Scientist: The target is a cytosolic protein from Bacillaceae: MNSIYDLRKFLQNYGVFIYTGDREGDLDLFEMELKQLYEWNMIDALTLQKGLIILKKELTNHKRADKSSLTKCE

The starting binder is: SEARRRVMKEIVKVAKRLLLKAGLPPPVVMPISSAIIKEVVREYDDLPRQYGAVMRRVEELAEKKVAEYND

Backbone model:
């Protein structure tokens, strides 16, 4: 699971079909639904982490191109 | 907009709460709540402005889906 496409298909297996016409809104709802699945013990922590990384990257790229998704080295 | 996104999240939360209260199990609640938000977004252009009507519609749809599930 490496892309927003993979995440969308993964969520569809749980009946999550999000299409609101607002990309940022869709991404917010995907995050909420992914966290909900974790809270209900339907997915594990690793799957949650992978999905949240995908969503953060996708939201950052869509919303603002000027903000880096990379953090500084220590 | 941020206000629209907040209302969309509230729609899903309210729908799930109503469906769970009616006794629907989580695997059933997920697809039904997705259908409710899809229908509401299609019916209403300005969710924050139409908030009262939107939330009444969410209740109506949830009750309808519960009735269908129990039928």
């Amino acid at each position: 699971m490496n892309s927003i496409y993979d995440l969308r298909k993964f969520l569809q297996n749980y009946g999550v079909f999000i299409y609101t016409g607002d990309r940022e809104g869709d991404l917010d709802l995907f995050e909420m639904e992914l966290k909900q699945l974790y809270e209900w013990n339907m997915i594990d922590a690793l799957t949650l982490q992978k999905g949240l990384i995908i969503l953060k990257k996708e939201l950052t790229n869509h919303k603002r191109a000027d903000k880096s998704s990379l953090t500084k080295c220590e | 907009s941020e206000a629209r996104r907040r209302v969309m999240k509230e729609i899903v939360k309210v729908a799930k709460r109503l469906l769970l209260k009616a006794g629907l199990p989580p695997p059933v609640v997920m697809p039904i709540s997705s259908a409710i938000i899809k229908e509401v977004v299609r019916e209403y252009d300005d969710l924050p402005r139409q908030y009262g009507a939107v939330m009444r519609r969410v209740e109506e749809l949830a009750e309808k889906k519960v009735a269908e599930y129990n039928d």

All structures and binding effects discussed here are computed predictions, not laboratory measurements.

I'm tempted to drop the binder mutation D45S from the panel. Would that mean missing a better binder?

Colleague: No, it's predicted to bind about the same. Position 45 lies in a binder loop, where neither aspartate nor serine keeps contact with the target. The template, meaning the best design so far, remains the starting sequence.

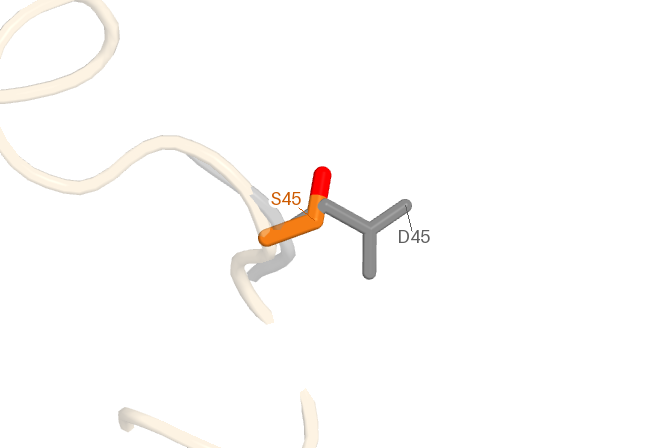
D45S, with the old side chain gray and the new one orange; target residues, blue in close-ups, are too distant to appear. Each close-up shows one of several predicted models, with close polar atoms joined by dashes; the description keeps to bonds found in a majority of the models.

Scientist: Any binding penalty from R4P?

Colleague: None; it's a predicted bonus, and R4P enters the template. In the binder's first helix, R4 only grazes target T20 and D22, and proline makes no lasting contact. Elsewhere, binder P27 gains packing against target M42, while binder M8 loses target G25. The benefit may come indirectly, from a shift in how the binder sits.

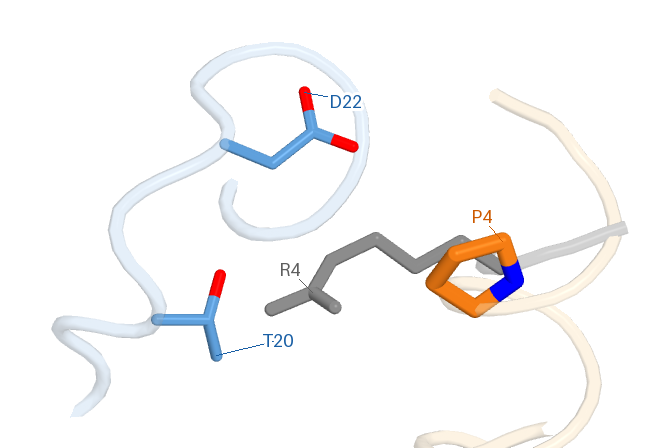
R4P beside target T20 and D22.

Scientist: May I ask whether K16S is bad news for binding?

Colleague: Yes, very bad news, by prediction. Binder K16, on the first helix, forms a salt bridge with target E33. Serine is short and uncharged, and the mutant has no reliable docked arrangement, which suggests that this charge pair is an anchor.

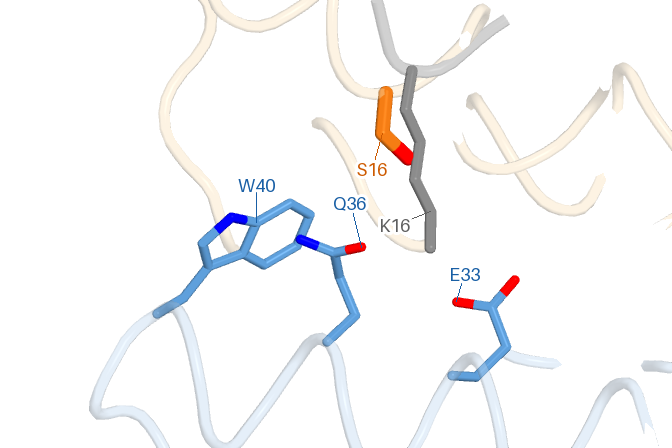
K16S with target E33, Q36 and W40.

Scientist: Thinking about S34L. Worth it?

Colleague: Probably not; binding is predicted to fall sharply. On the binder's second helix, S34 hydrogen-bonds to the backbone of target G15 and F17. With leucine, no convincing complex emerges, perhaps because there is too little room so close to that target loop.

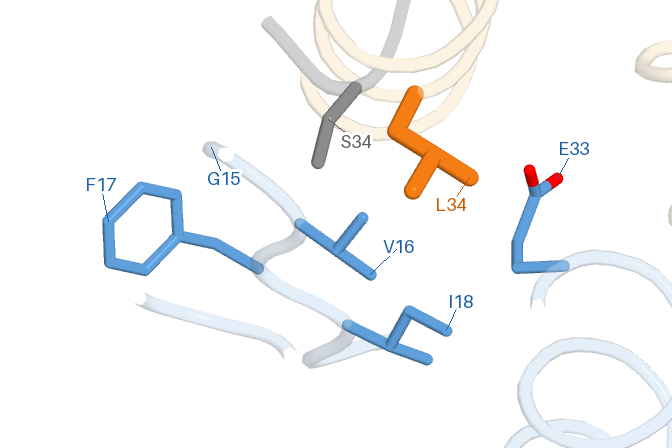
S34L with target G15, V16, F17, I18 and E33.

Scientist: Would I miss a better binder by dropping P31A?

Colleague: No, drop it; predicted binding declines. P31, in the binder's second helix, rests against target G15, whereas alanine only brushes Y14 and G15 there. Binder M30 picks up target Q36, but that apparently doesn't compensate.

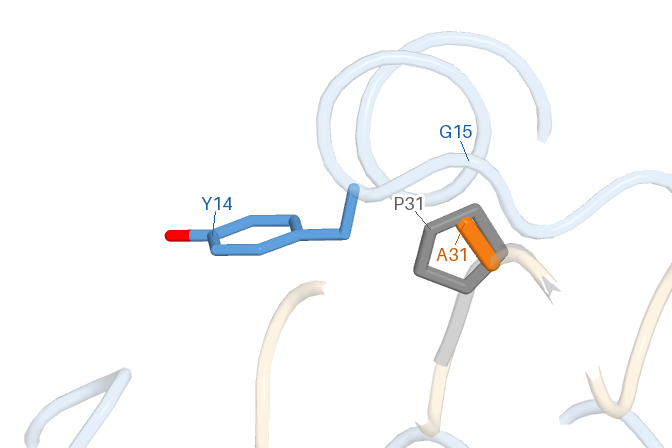
P31A beside target Y14 and G15.

Scientist: Any penalty from P31Q at the same position?

Colleague: Yes, a predicted penalty. Glutamine still lies against target G15, and binder M30 again gains target Q36, so the contacts don't explain the decline. Proline's rigid ring may supply a local shape that neither replacement reproduces.

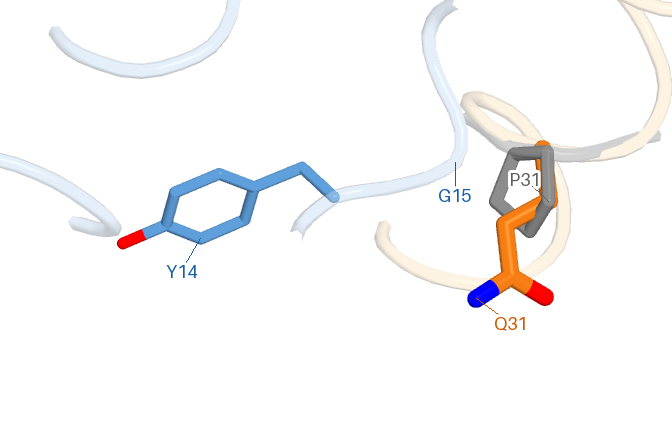
P31Q beside target Y14 and G15.

Scientist: Is R5E bad news for the binder?

Colleague: Yes, the computed loss is large. R5, on the binder's first helix, forms salt bridges with target D22, E24 and D28 and leans on E24 and G25. Glutamate would put a negative charge into that acidic patch, and repulsion is the likely reason the mutant can't be placed with confidence.

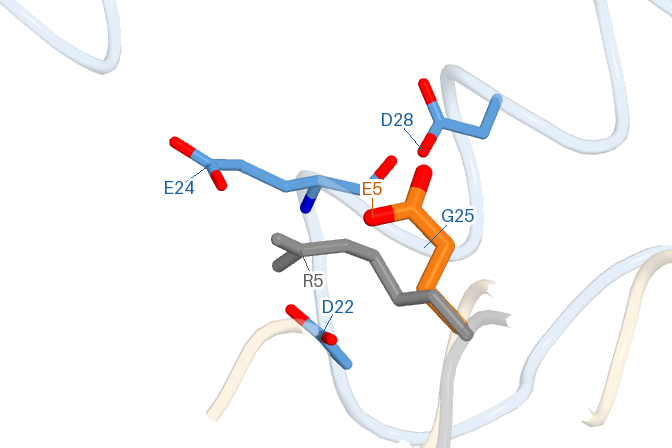
R5E overlaid on the template's pose, with target D22, E24, G25 and D28.

Scientist: How about I37L? Worth it?

Colleague: Probably, yes. A gain in binding is predicted, so the template now carries R4P+I37L. Both side chains just skim target L29 from the binder's second helix, and binder R5 loses its salt bridge to target D28. These contacts don't account for the gain, though leucine generally suits a helix better than beta-branched isoleucine.

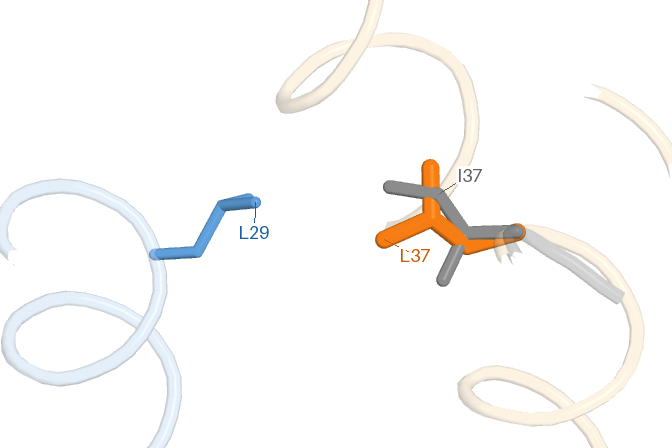
I37L beside target L29.

Scientist: Suppose I leave P26M off the panel. Am I missing a better binder?

Colleague: No, predicted binding declines steeply. Either residue meets target W40 from the start of the binder's second helix. Binder K16 loses its packing with target Q36, but binder R5 regains target D28, and binder S34 gains a hydrogen bond to target G15. That exchange hardly explains so large a drop; proline may be needed to set the start of the helix.

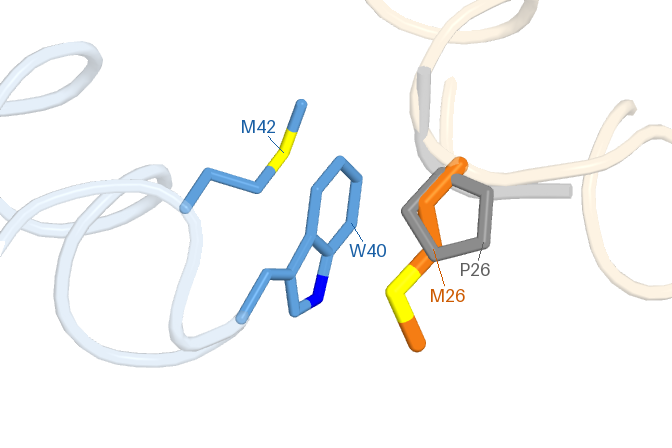
P26M with target W40 and M42.

Scientist: Any binding penalty from M30K?

Colleague: Yes, a heavy one is expected. M30, on the binder's second helix, nestles against target E33, L37 and W40. The lysine mutant has no dependable binding mode, probably because burying a charge against leucine and tryptophan is costly, even with a glutamate nearby.

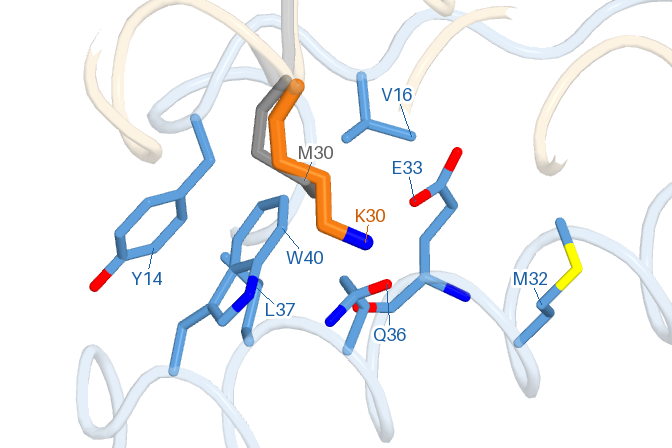
M30K overlaid on the template's pose, with target residues including E33, L37 and W40.

Scientist: I'd like to ask whether K9I+P31R is bad news for binding.

Colleague: Yes, it's predicted to be. Isoleucine keeps the first helix's contact with target M32, and arginine keeps the second's with target G15. Binder R5 trades target D22 for D28, and binder M30 adds target Q36. The two mutations can't be separated, although the decline matches the other replacements of binder P31.

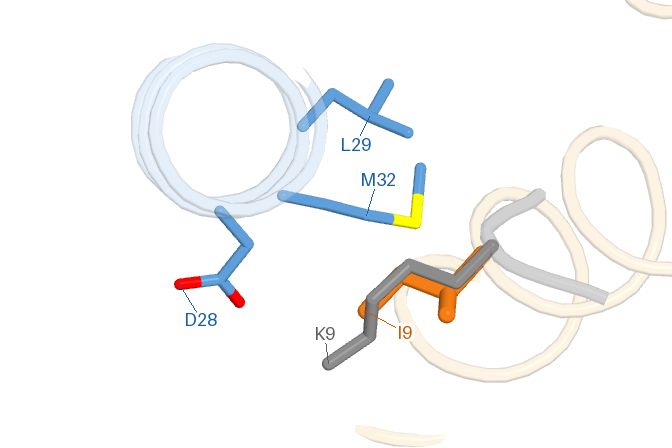
K9I with target D28, L29 and M32.

Scientist: Thinking about E2P+D71Q. Worth it?

Colleague: Not for binding; no real change is expected. Proline removes a negative charge on the binder's first helix that sits near target E24, yet relieving that possible repulsion brings no evident benefit in this pair. Binder position 71, at the chain's end, stays clear of the target either way. Neither mutation is kept.

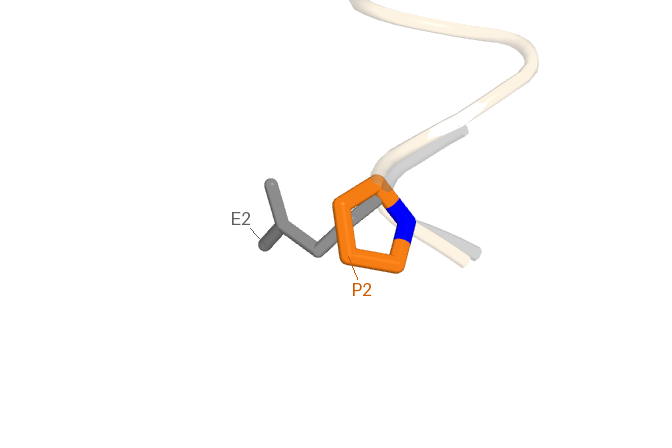
E2P, with no target residue near enough to draw.

Scientist: I'm tempted to drop L20M+S34G. Would I lose a better binder?

Colleague: No, drop it; modelled binding is far weaker. Methionine, like leucine, reaches target W40 from the first helix. Glycine gives up serine's hydrogen bond to the backbone of target F17 and holds no contact in its place. Having no side chain may leave a gap and loosen the second helix, but L20M could share the blame.

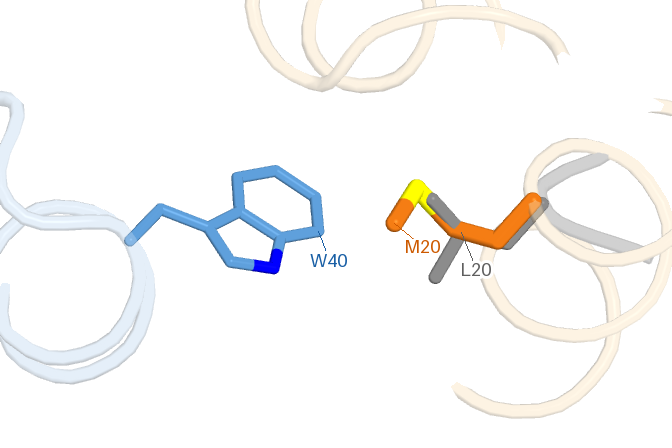
L20M beside target W40.

Scientist: Any penalty from K16S now that the template includes I37L?

Colleague: Yes, again a large predicted penalty. Here binder K16 both pairs with target E33 and lies along target Q36, and with serine the docking is once more uncertain. The same result in two backgrounds strengthens the case for a long, positive side chain.

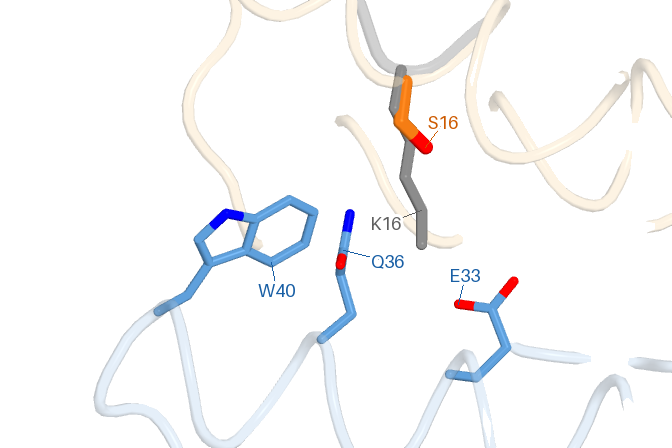
K16S with target E33, Q36 and W40.

Scientist: Would K9T+L20F be bad news?

Colleague: Yes, predicted binding weakens. On the first helix, threonine keeps target M32 and adds L29, while phenylalanine keeps target W40. Binder R5 regains target D28 and binder M30 reaches target V16, but binder M8 loses target L29. The contacts offer no clear cause, and neither mutation can be singled out.

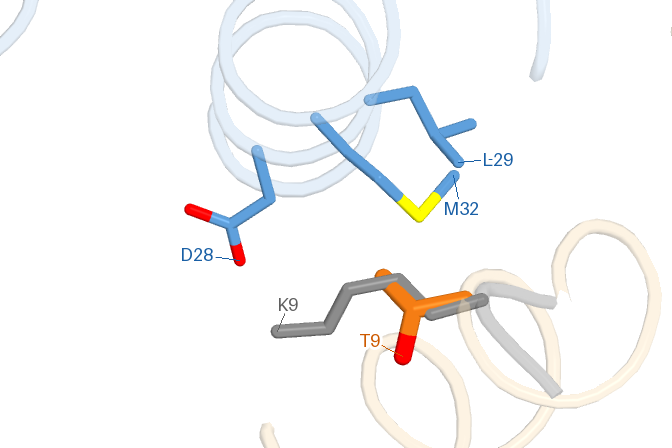
K9T with target D28, L29 and M32.

Scientist: Considering S34A+K38M for the binder. Worth it?

Colleague: Probably, yes. Binding is predicted to improve, and both mutations join the template. Binder K38 has no stable partner, whereas methionine reaches from the second helix across target I18, Y19 and T20. Alanine gives up the hydrogen bond to target F17 and lightly touches that loop from G15 to I18. Binder L37 gains target I18, and binder M30 exchanges target E33 for V16 and Q36.

Better nonpolar coverage of the loop is a plausible cause, though neither mutation appears alone. At least in this pairing, serine's hydrogen bond is dispensable.

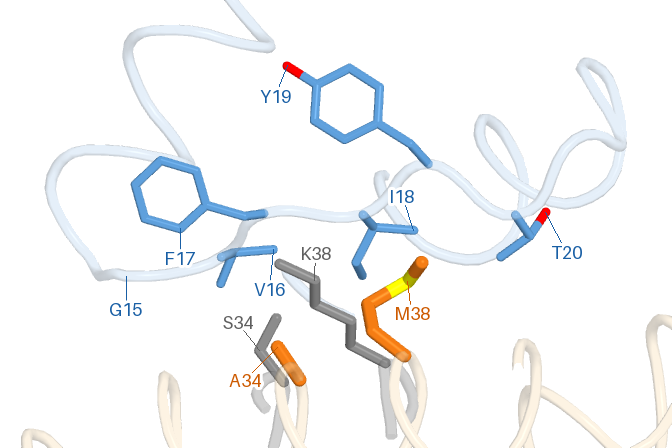
S34A+K38M with target G15, V16, F17, I18, Y19 and T20.

Scientist: If I drop M38Q, do I miss a better binder?

Colleague: No, it's expected to bind about the same, so methionine stays. Glutamine retains the packing against target I18 and Y19, loses T20, and adds a hydrogen bond to the Y19 backbone. Binder M30 regains target E33, and binder A34 settles against target V16. A long, uncharged side chain seems to serve here, polar or not.

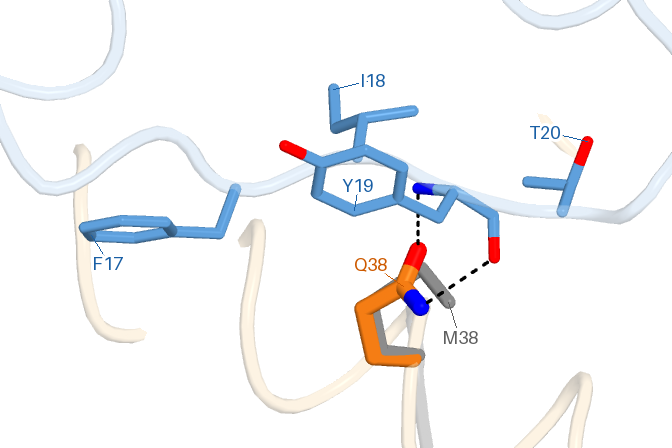
M38Q with target F17, I18, Y19 and T20.

Scientist: Any binding penalty from V12N?

Colleague: None predicted, and no bonus either, so the template keeps valine. V12, on the binder's first helix, presses against target M32, while asparagine only grazes target L29, M32 and E33. Binder K16 gains target W40, and binder M30 swaps target V16 for E33. Either valine's contact matters little or these shifts offset its loss.

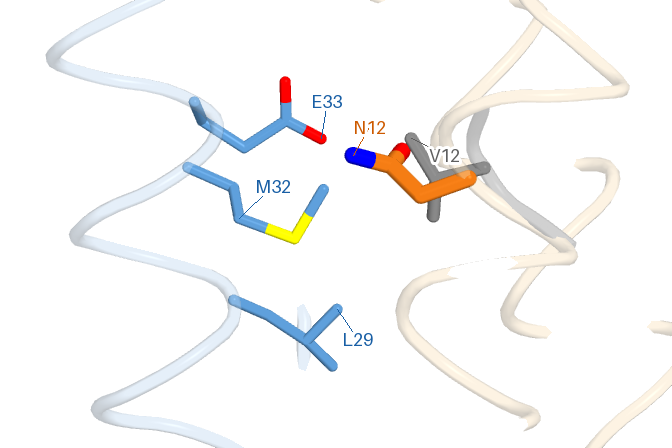
V12N with target L29, M32 and E33.

Scientist: Which design ranks best overall?

Colleague: The one carrying R4P+S34A+I37L+K38M. It is predicted to bind far better than the start, and its interface is modelled with confidence.

Its sequence is: SEAPRRVMKEIVKVAKRLLLKAGLPPPVVMPISAAILMEVVREYDDLPRQYGAVMRRVEELAEKKVAEYND

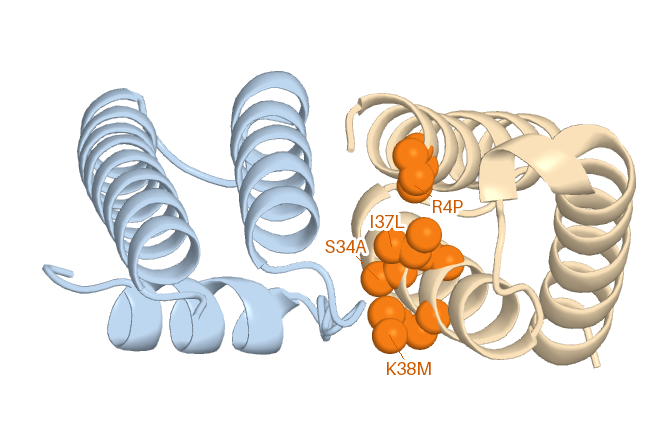
The final complex, with the target pale blue, the binder pale orange and side chains that differ from the start as orange spheres.

Scientist: So what does this target want from a binder?

Colleague: The predictions favor long, positive side chains facing its acidic sites: binder R5 at target D22 and E24, and binder K16 at target E33. They also favor a nonpolar cluster around target W40, made of binder L20, P26, V29 and M30, with M30 also covering target L37.

Along the target loop from G15 to T20, they favor proline at binder position 31, a small side chain at 34, leucine at 37, and a long, neutral residue such as methionine or glutamine at 38. Proline is preferred to arginine at binder position 4, while positions 2, 12, 45 and 71 tolerate the replacements tried.

They argue against removing or reversing the binder's charges at 5 and 16, putting lysine at 30 or bulk at 34, and replacing the prolines at 26 and 31, even with residues that keep the same contacts. Glycine at 34 and changes at 9 and 20 also look unpromising, though that evidence comes only from double mutants.